# Fitting a minibinder to a phage protein

The target is a phage protein, or possibly one domain of it. Its binding site spans helices, strands and loops, mixing positively charged side chains and histidines with hydrophobic patches.

Target sequence: MKQVICDYCGLPAKYVSGDVLYPHRPDLHKLKFWVCSPCDARVGCHTHGDGRQPLGRMANAALRAAKQEAHRSFDPIWKSGQRSRSDAYSWLAHNLGIKKRDCHIGLFDIDTCRKVISVCNQLEVSNDVKGNTRIF

Starting 75-residue minibinder: MSRSEEIIRAIIEDLRDIARSMDPRFRSLVEELARRPDDLDIHELLAIVEDYLLESGSKYEMDDIMDYIYNRYIQ

The two are predicted to dock like this:
Amino acid sequence: MKQVICDYCGLPAKYVSGDVLYPHRPDLHKLKFWVCSPCDARVGCHTHGDGRQPLGRMANAALRAAKQEAHRSFDPIWKSGQRSRSDAYSWLAHNLGIKKRDCHIGLFDIDTCRKVISVCNQLEVSNDVKGNTRIF
Amino acid sequence: MSRSEEIIRAIIEDLRDIARSMDPRFRSLVEELARRPDDLDIHELLAIVEDYLLESGSKYEMDDIMDYIYNRYIQ
């Protein structure tokens, strides 16, 4: 049986369905999660296999918000169509000092997410010419 | 439109953006999913996308894409 340990408190997480976390969202009730309620940490599960494999690391509210902000800062680089997603990740990996195969925001810890935001903000400042006021 | 349909539509739009630089079969899958938003639930959508990405051999990309969807639209 797969066991997931909460990275914040070191105790076993609980395997729950979406009706426990999101009782007012019937559309989520078939989804599975690992949750640590004292830490407000959660992660969704893959649908394949036995459905118990976590998608990534358990994330508390601060990490979940940091990942959202990292994506908000980074994704416009490739969503604009000016660069491919692959080229954008190559640039990001270089600026983070990591290998491209390790450069996936969904797997980052909070410090790395903050580095993404900082690096992307510095690119916006460096590449910003005159009247560009778009921030996202 | 229901809240579930709005979320599914938003997920599919993100998948279109992601698929732009991926192989044509994934792009075709995403467009087929876009034709089904009334009959598609979120669990079915995620399962279809995950099964394709798993069979494509891109495990790290699958994990990243699925975690992104969860973090933005579900959690």

Every structure and binding effect here is computed by a model, not measured. Replacements are always in the binder, and target residues are labelled as such. Each variant is made from, and compared with, the best design so far, called the working design.

## The first helix and the central contacts

Binder Ser4 rests on target Asp27, Asp14 forms a salt bridge with target Lys79, Asp51 grazes target His48, and Asp63 hydrogen-bonds to target His46. Does p.Ser4Asn + p.Asp14Gln + p.Asp51Phe + p.Asp63Ser gain or lose affinity?

Neither; predicted affinity is conserved, and the starting design stays. Gln14 hydrogen-bonds to target Lys79, perhaps compensating for the salt bridge, while Phe51 finds no lasting partner.

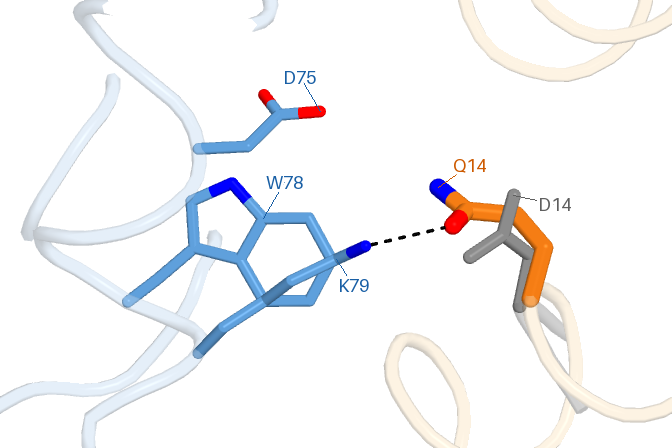
The p.Asp14Gln replacement, old side chain gray and new orange, with target Asp75, Trp78 and Lys79 in blue. Only one of the repeated predictions is pictured each time, with dashes for its possible hydrogen bonds; the text counts only contacts that most of the models share.

Binder Ile42 lies against target Asp27 and Leu28, while Asp67 pairs with target Lys67 and touches target Gly106. With p.Ile42Leu + p.Asp67Met, is binding tightened or loosened?

Tightened, the model predicts, and both replacements enter the working design. Leu42 makes only glancing contacts, but Met67 settles against target Leu55 and Gly106. A flexible nonpolar chain plausibly suits this patch better than a carboxylate, although neither replacement is tested alone.

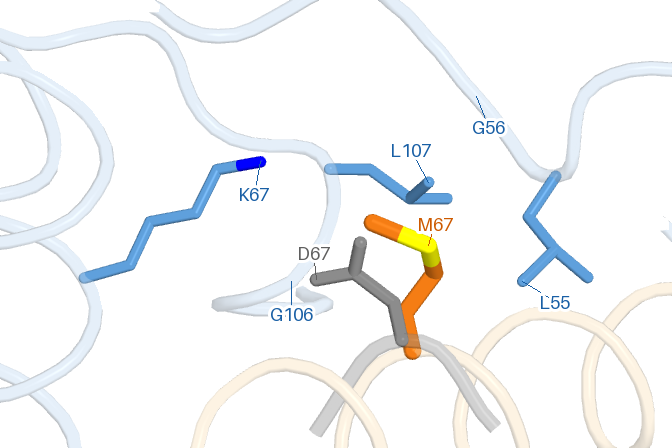
The p.Asp67Met replacement with target Leu55, Lys67 and Gly106.

On the binder's first helix, Asp17 touches target Trp78, and Ser21 has no regular partner. Does p.Asp17Phe + p.Ser21Glu weaken binding?

No, predicted binding looks unaffected, and neither is kept. Phe17 meets target Trp78 and Lys79, and Glu21 hydrogen-bonds to target Ser84 and the backbone of target Ser86. The new bonds may only repay the cost of shedding water.

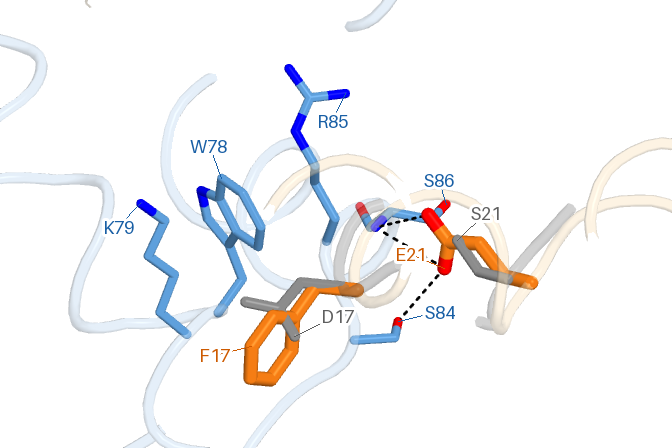
The p.Asp17Phe + p.Ser21Glu replacements with target Trp78, Lys79, Ser84 and Ser86.

## Around target His104

Binder Leu46 touches target Leu31, Leu54 touches target His48, and Asp63 skims the surface. Asp64 bonds to target Arg85 and His104. Does binding survive p.Leu46Phe + p.Leu54Val + p.Asp63Ser + p.Asp64Glu intact?

Yes, intact in the model, and the working design stands. Phe46 and Val54 keep the same partners. Glu64 retains the salt bridge to target Arg85 and hydrogen-bonds to target Tyr89. Preserving the hydrophobic or acidic character of these positions probably explains the tolerance.

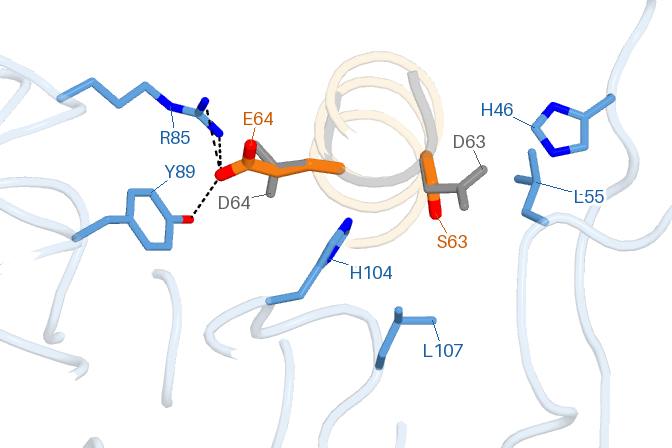
The p.Asp63Ser + p.Asp64Glu replacements with target Leu55, Arg85, Tyr89 and His104.

On the fourth helix, binder Tyr60 leans on target His104, and Asp63 brushes target His46, Leu55 and Leu107. Does p.Tyr60Gln + p.Asp63Gly gain or lose affinity?

Neither; computed affinity holds, so nothing is adopted. Gln60 hydrogen-bonds to target His104 and the backbone of target Arg101, possibly making up for the missing ring. Gly63 gives up contacts that were already faint.

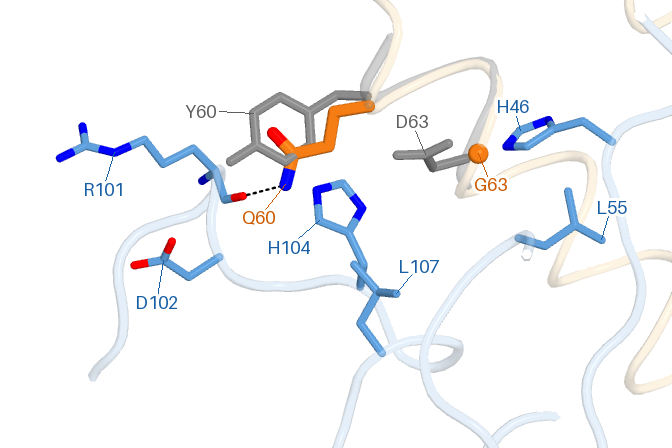
The p.Tyr60Gln + p.Asp63Gly replacements with target His46, Arg101 and His104.

Binder Arg3 sits near the similarly charged target Arg25, Ser4 grazes target Asp27, and Tyr60 touches target His104. Arg72 pairs with target Asp75 but lies near target Lys79. With p.Arg3Asn + p.Ser4Thr + p.Tyr60Trp + p.Arg72Glu, is binding tightened or loosened?

Seemingly neither, by prediction, and the variant is set aside. Trp60 spreads across target Tyr89, Arg101 and His104, Asn3 disengages, and Glu72 touches target Gln68. Extra packing and less repulsion may balance the lost salt bridge.

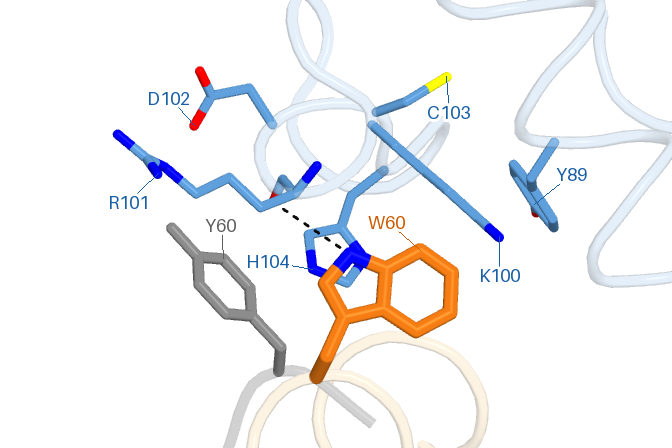
The p.Tyr60Trp replacement with target Tyr89, Arg101 and His104.

## The target's His46–His48 loop and the binder's tail

Binder Leu54 rests on target His48, and Arg72 bridges to target Asp75. Does p.Leu54Tyr + p.Arg72Lys weaken binding?

Yes, predicted binding falls sharply, and the variant is dropped. The binder docks differently, with Tyr54 against target Lys67, Gln68 and His71, and Lys72 without a stable contact. The larger ring may fit poorly beside the loop, but the two effects cannot be separated.

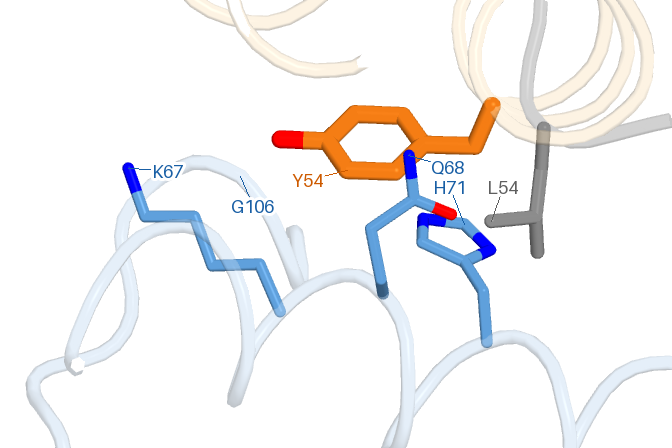
The p.Leu54Tyr replacement with target Lys67, Gln68 and His71, the earlier binder overlaid on the variant's pose.

Binder Glu50 hydrogen-bonds along target His46, Thr47 and His48, and Met67 touches target Leu55 and Gly106. Ile74 nestles among target Leu28, Leu31 and Phe33, while Gln75 meets target Arg64 and Gln68. Does binding survive p.Glu50Arg + p.Met67Ser + p.Ile74Val + p.Gln75Trp intact?

No, it is predicted to weaken, so the working design stays. Arg50 loses the bonds to the loop backbone, Ser67 no longer reaches target Leu55, and Val74 trades target Leu31 for target Tyr22. Together these changes may outweigh Trp75's added contact with the target's strands.

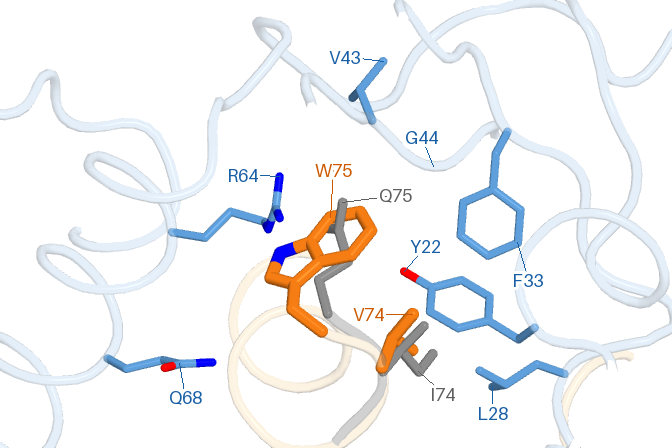
The p.Ile74Val + p.Gln75Trp replacements with target Tyr22, Leu28, Phe33 and Arg64.

Binder Ala47 and Met62 lie against the same target loop, Asp64 pairs with target Arg85, and Asn71 touches target Lys67. Does p.Ala47Ser + p.Met62Arg + p.Asp64Glu + p.Asn71Ile gain or lose affinity?

Neither; modelled affinity is conserved, and nothing carries forward. Ser47 and Arg62 only skim the loop, Glu64 keeps the salt bridge, and Ile71 extends to target Gln68 and His71. Small gains and losses may cancel.

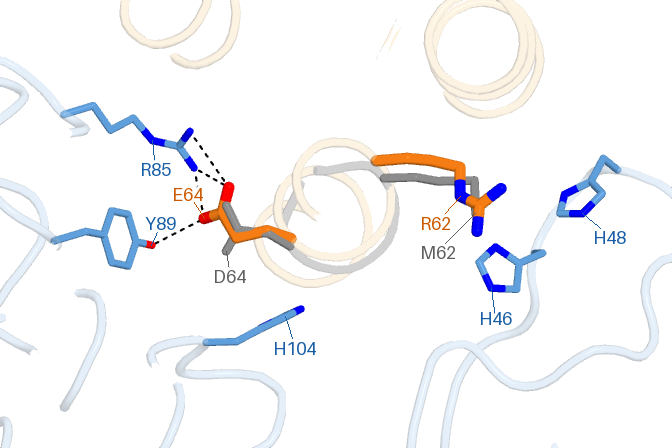
The p.Met62Arg + p.Asp64Glu replacements with target His46, His48, Arg85 and Tyr89.

Binder Asp17 and Tyr68 both touch target Trp78, Leu42 grazes target Asp27, and Gln75 rests on target Arg64. With p.Asp17Gln + p.Leu42Arg + p.Tyr68Asp + p.Gln75Tyr, is binding tightened or loosened?

Apparently neither in the model, leaving the working design unchanged. Arg42 pairs with target Asp27, Asp68 pairs with target Arg85, and Tyr75 covers the target's strands. Possible offsets are the loss of Tyr68's ring and the approach of Arg42 to positively charged target Arg25.

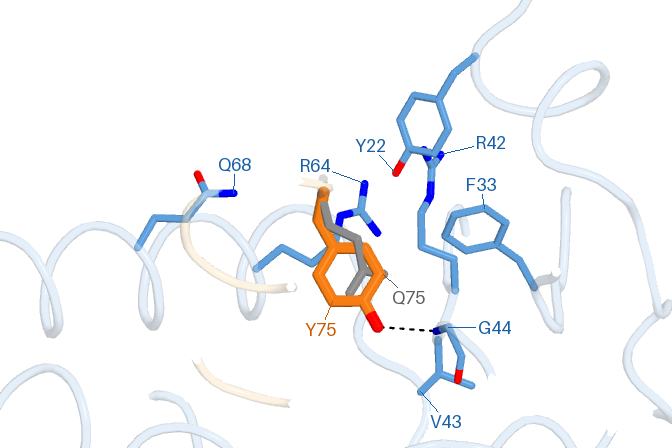
The p.Gln75Tyr replacement with target Phe33, Arg42, Val43 and Gly44.

Binder Asp14 pairs with target Lys79, Glu50 bonds to the target loop, Asp63 makes faint contacts, and Gln75 touches target Arg64. Does p.Asp14Thr + p.Glu50Thr + p.Asp63Lys + p.Gln75His weaken binding?

No, computed binding looks unaffected, though the variant is not kept. Thr14 loses the salt bridge and Thr50 the hydrogen bonds, while His75 adds contact with target Phe33 and Arg42. Either the tail compensates or those polar bonds matter less than they appear to.

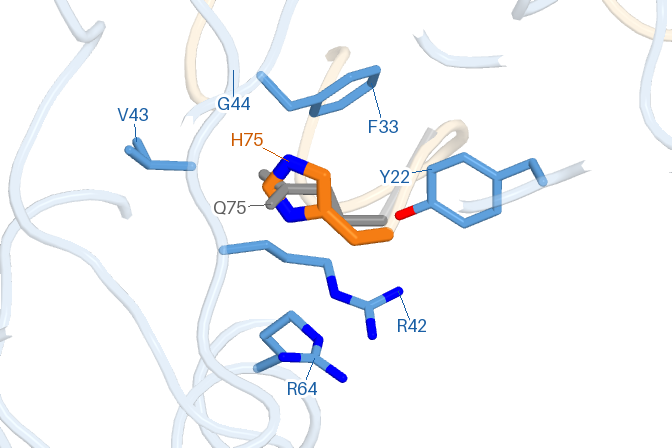
The p.Gln75His replacement with target Phe33, Arg42 and Arg64.

Binder Ala47 and Glu50 face the target loop, Tyr60 touches target His104, and Tyr70 covers target Leu31, Phe33, Gly44 and Leu55. Does binding survive p.Ala47Ser + p.Glu50Asp + p.Tyr60Glu + p.Tyr70Ala intact?

Yes, it is predicted to stay intact, and the working design remains. Ser47 and Asp50 hydrogen-bond to the loop, Glu60 touches target Arg101, and Ala70 scarcely reaches the target. The contacts do not readily explain why losing so much packing is tolerated.

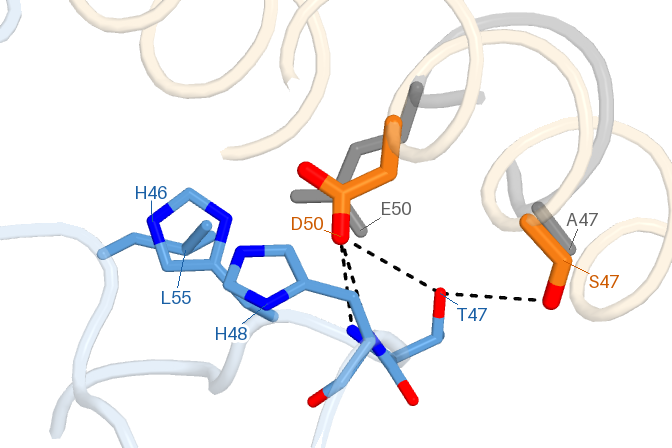
The p.Ala47Ser + p.Glu50Asp replacements with target His46, Thr47 and His48.

## The fourth helix and its neighbours

Binder Ile7 brushes target Arg25 and Asp27, and Asn71 lies against target Lys67. Does p.Ile7Val + p.Asn71Leu gain or lose affinity?

Neither; expected affinity is conserved, and the variant is passed over. Val7 remains peripheral, while Leu71 touches target Lys67, Gln68 and His71. As with isoleucine, hydrophobic bulk seems to offer little on this polar surface.

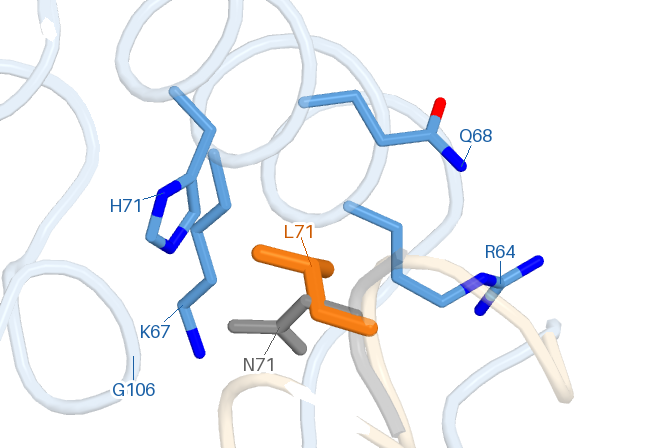
The p.Asn71Leu replacement with target Lys67, Gln68 and His71.

Binder Glu6 has no consistent target contact, Ile7 is peripheral, Asn71 touches target Lys67, and Arg72 pairs with target Asp75. With p.Glu6Arg + p.Ile7Val + p.Asn71Asp + p.Arg72Val, is binding tightened or loosened?

Tightened, by the look of the prediction, and all four join the working design. Asp71 hydrogen-bonds to target His71 and gives target Lys67 the salt bridge it once had with binder Asp67. Val72 also touches target His71, while Arg6 and Val7 make little or no contact. Charge pairing is a plausible cause, but no variant isolates it.

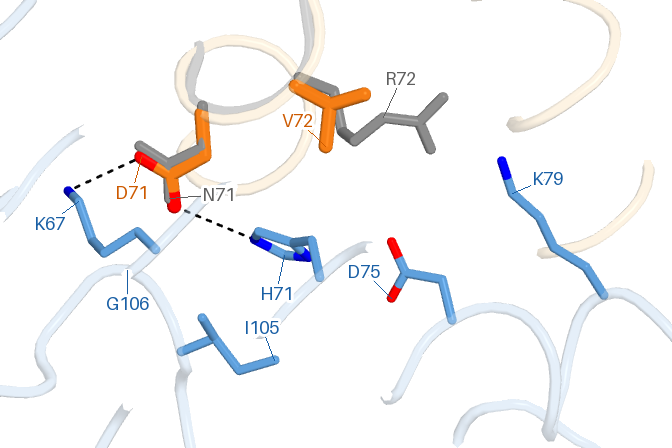
The p.Asn71Asp + p.Arg72Val replacements with target Lys67, His71 and Asp75.

Binder Asp41 pairs with target Lys30 and Asp71 with target Lys67, while Leu42 and Met62 make only light contacts. Does p.Asp41Asn + p.Leu42Asn + p.Met62Gly + p.Asp71Arg weaken binding?

Yes, the predicted loss is large, and the variant is discarded. Both salt bridges vanish, although Asn42 hydrogen-bonds to target Asp27 and Arg71 to target His71. Placing a positive charge beside a lysine probably hurts, and Gly62 may destabilize the binder's helix.

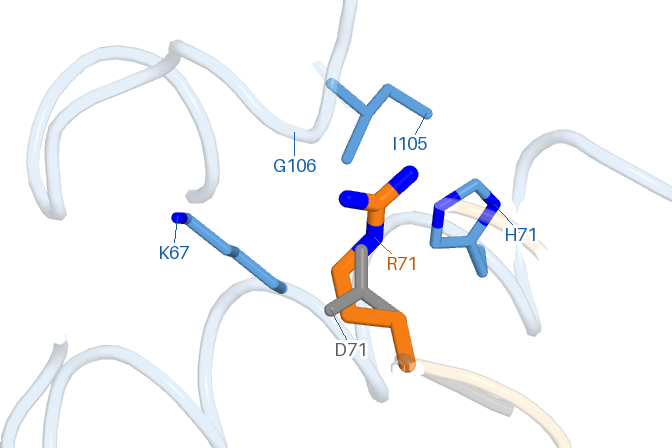
The p.Asp71Arg replacement with target Lys67, His71 and Gly106.

Binder Glu50 bonds to the target loop, Leu54 touches target His48, and Tyr70 and Ile74 share target Leu31 and Phe33. Does binding survive p.Glu50Gln + p.Leu54Gln + p.Tyr70Val + p.Ile74Tyr intact?

No, modelled binding weakens, and the working design is retained. Gln50 keeps only part of the hydrogen bonding, Gln54 and Val70 hardly reach the target, and Tyr74 keeps isoleucine's partners. Since positions 50 and 70 tolerate smaller residues in other variants, the cause may be cumulative or lie at 54 or 74.

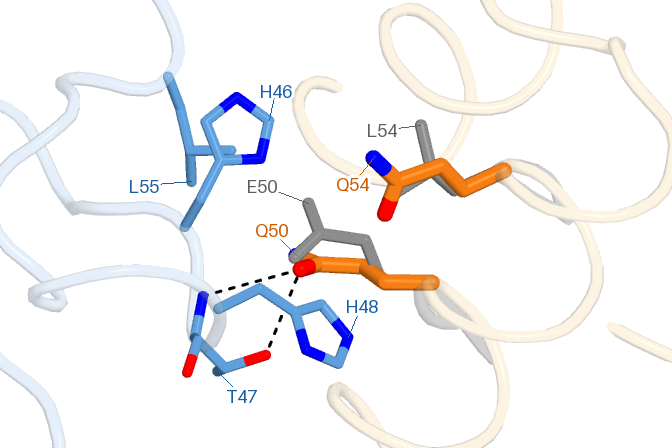
The p.Glu50Gln + p.Leu54Gln replacements with target His46, Thr47 and His48.

## The whole interface

The best design overall carries p.Glu6Arg + p.Ile7Val + p.Ile42Leu + p.Asp67Met + p.Asn71Asp + p.Arg72Val. It is predicted to bind better than the start, with a confidently modelled interface.

Final sequence: MSRSERVIRAIIEDLRDIARSMDPRFRSLVEELARRPDDLDLHELLAIVEDYLLESGSKYEMDDIMMYIYDVYIQ

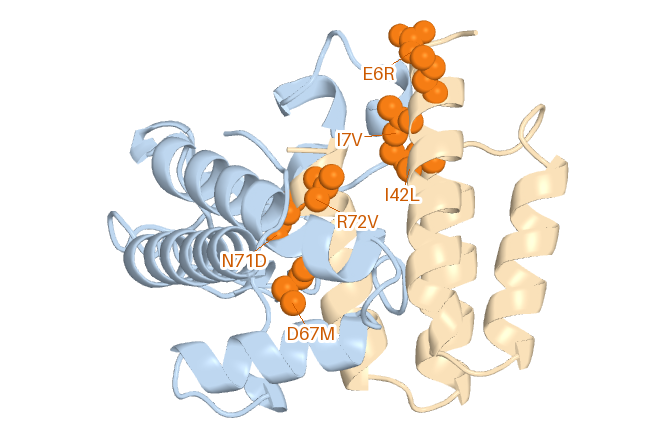
The final complex, target pale blue and binder pale orange, with side chains that differ from the start as orange spheres.

The predictions favor acids facing the target's positive charges: binder Asp71 at target Lys67, Asp41 at target Lys30, and Asp64 or Glu64 at target Arg85. They also favor nonpolar side chains, with Met67 near target Gly106 and Leu107, Ile74 on target Leu28, Leu31 and Phe33, and leucine or valine at 54 against target His48. Binder Glu50 and Tyr70 make broad contacts but are replaceable in some combinations, and positions 60, 63 and 75 accept varied chemistry.

The predictions argue against combinations that remove the acids at binder positions 41 and 71, put tyrosine or glutamine at 54, or disturb the loop and hydrophobic contacts together. Because the replacements come in groups, each single-position preference remains an inference.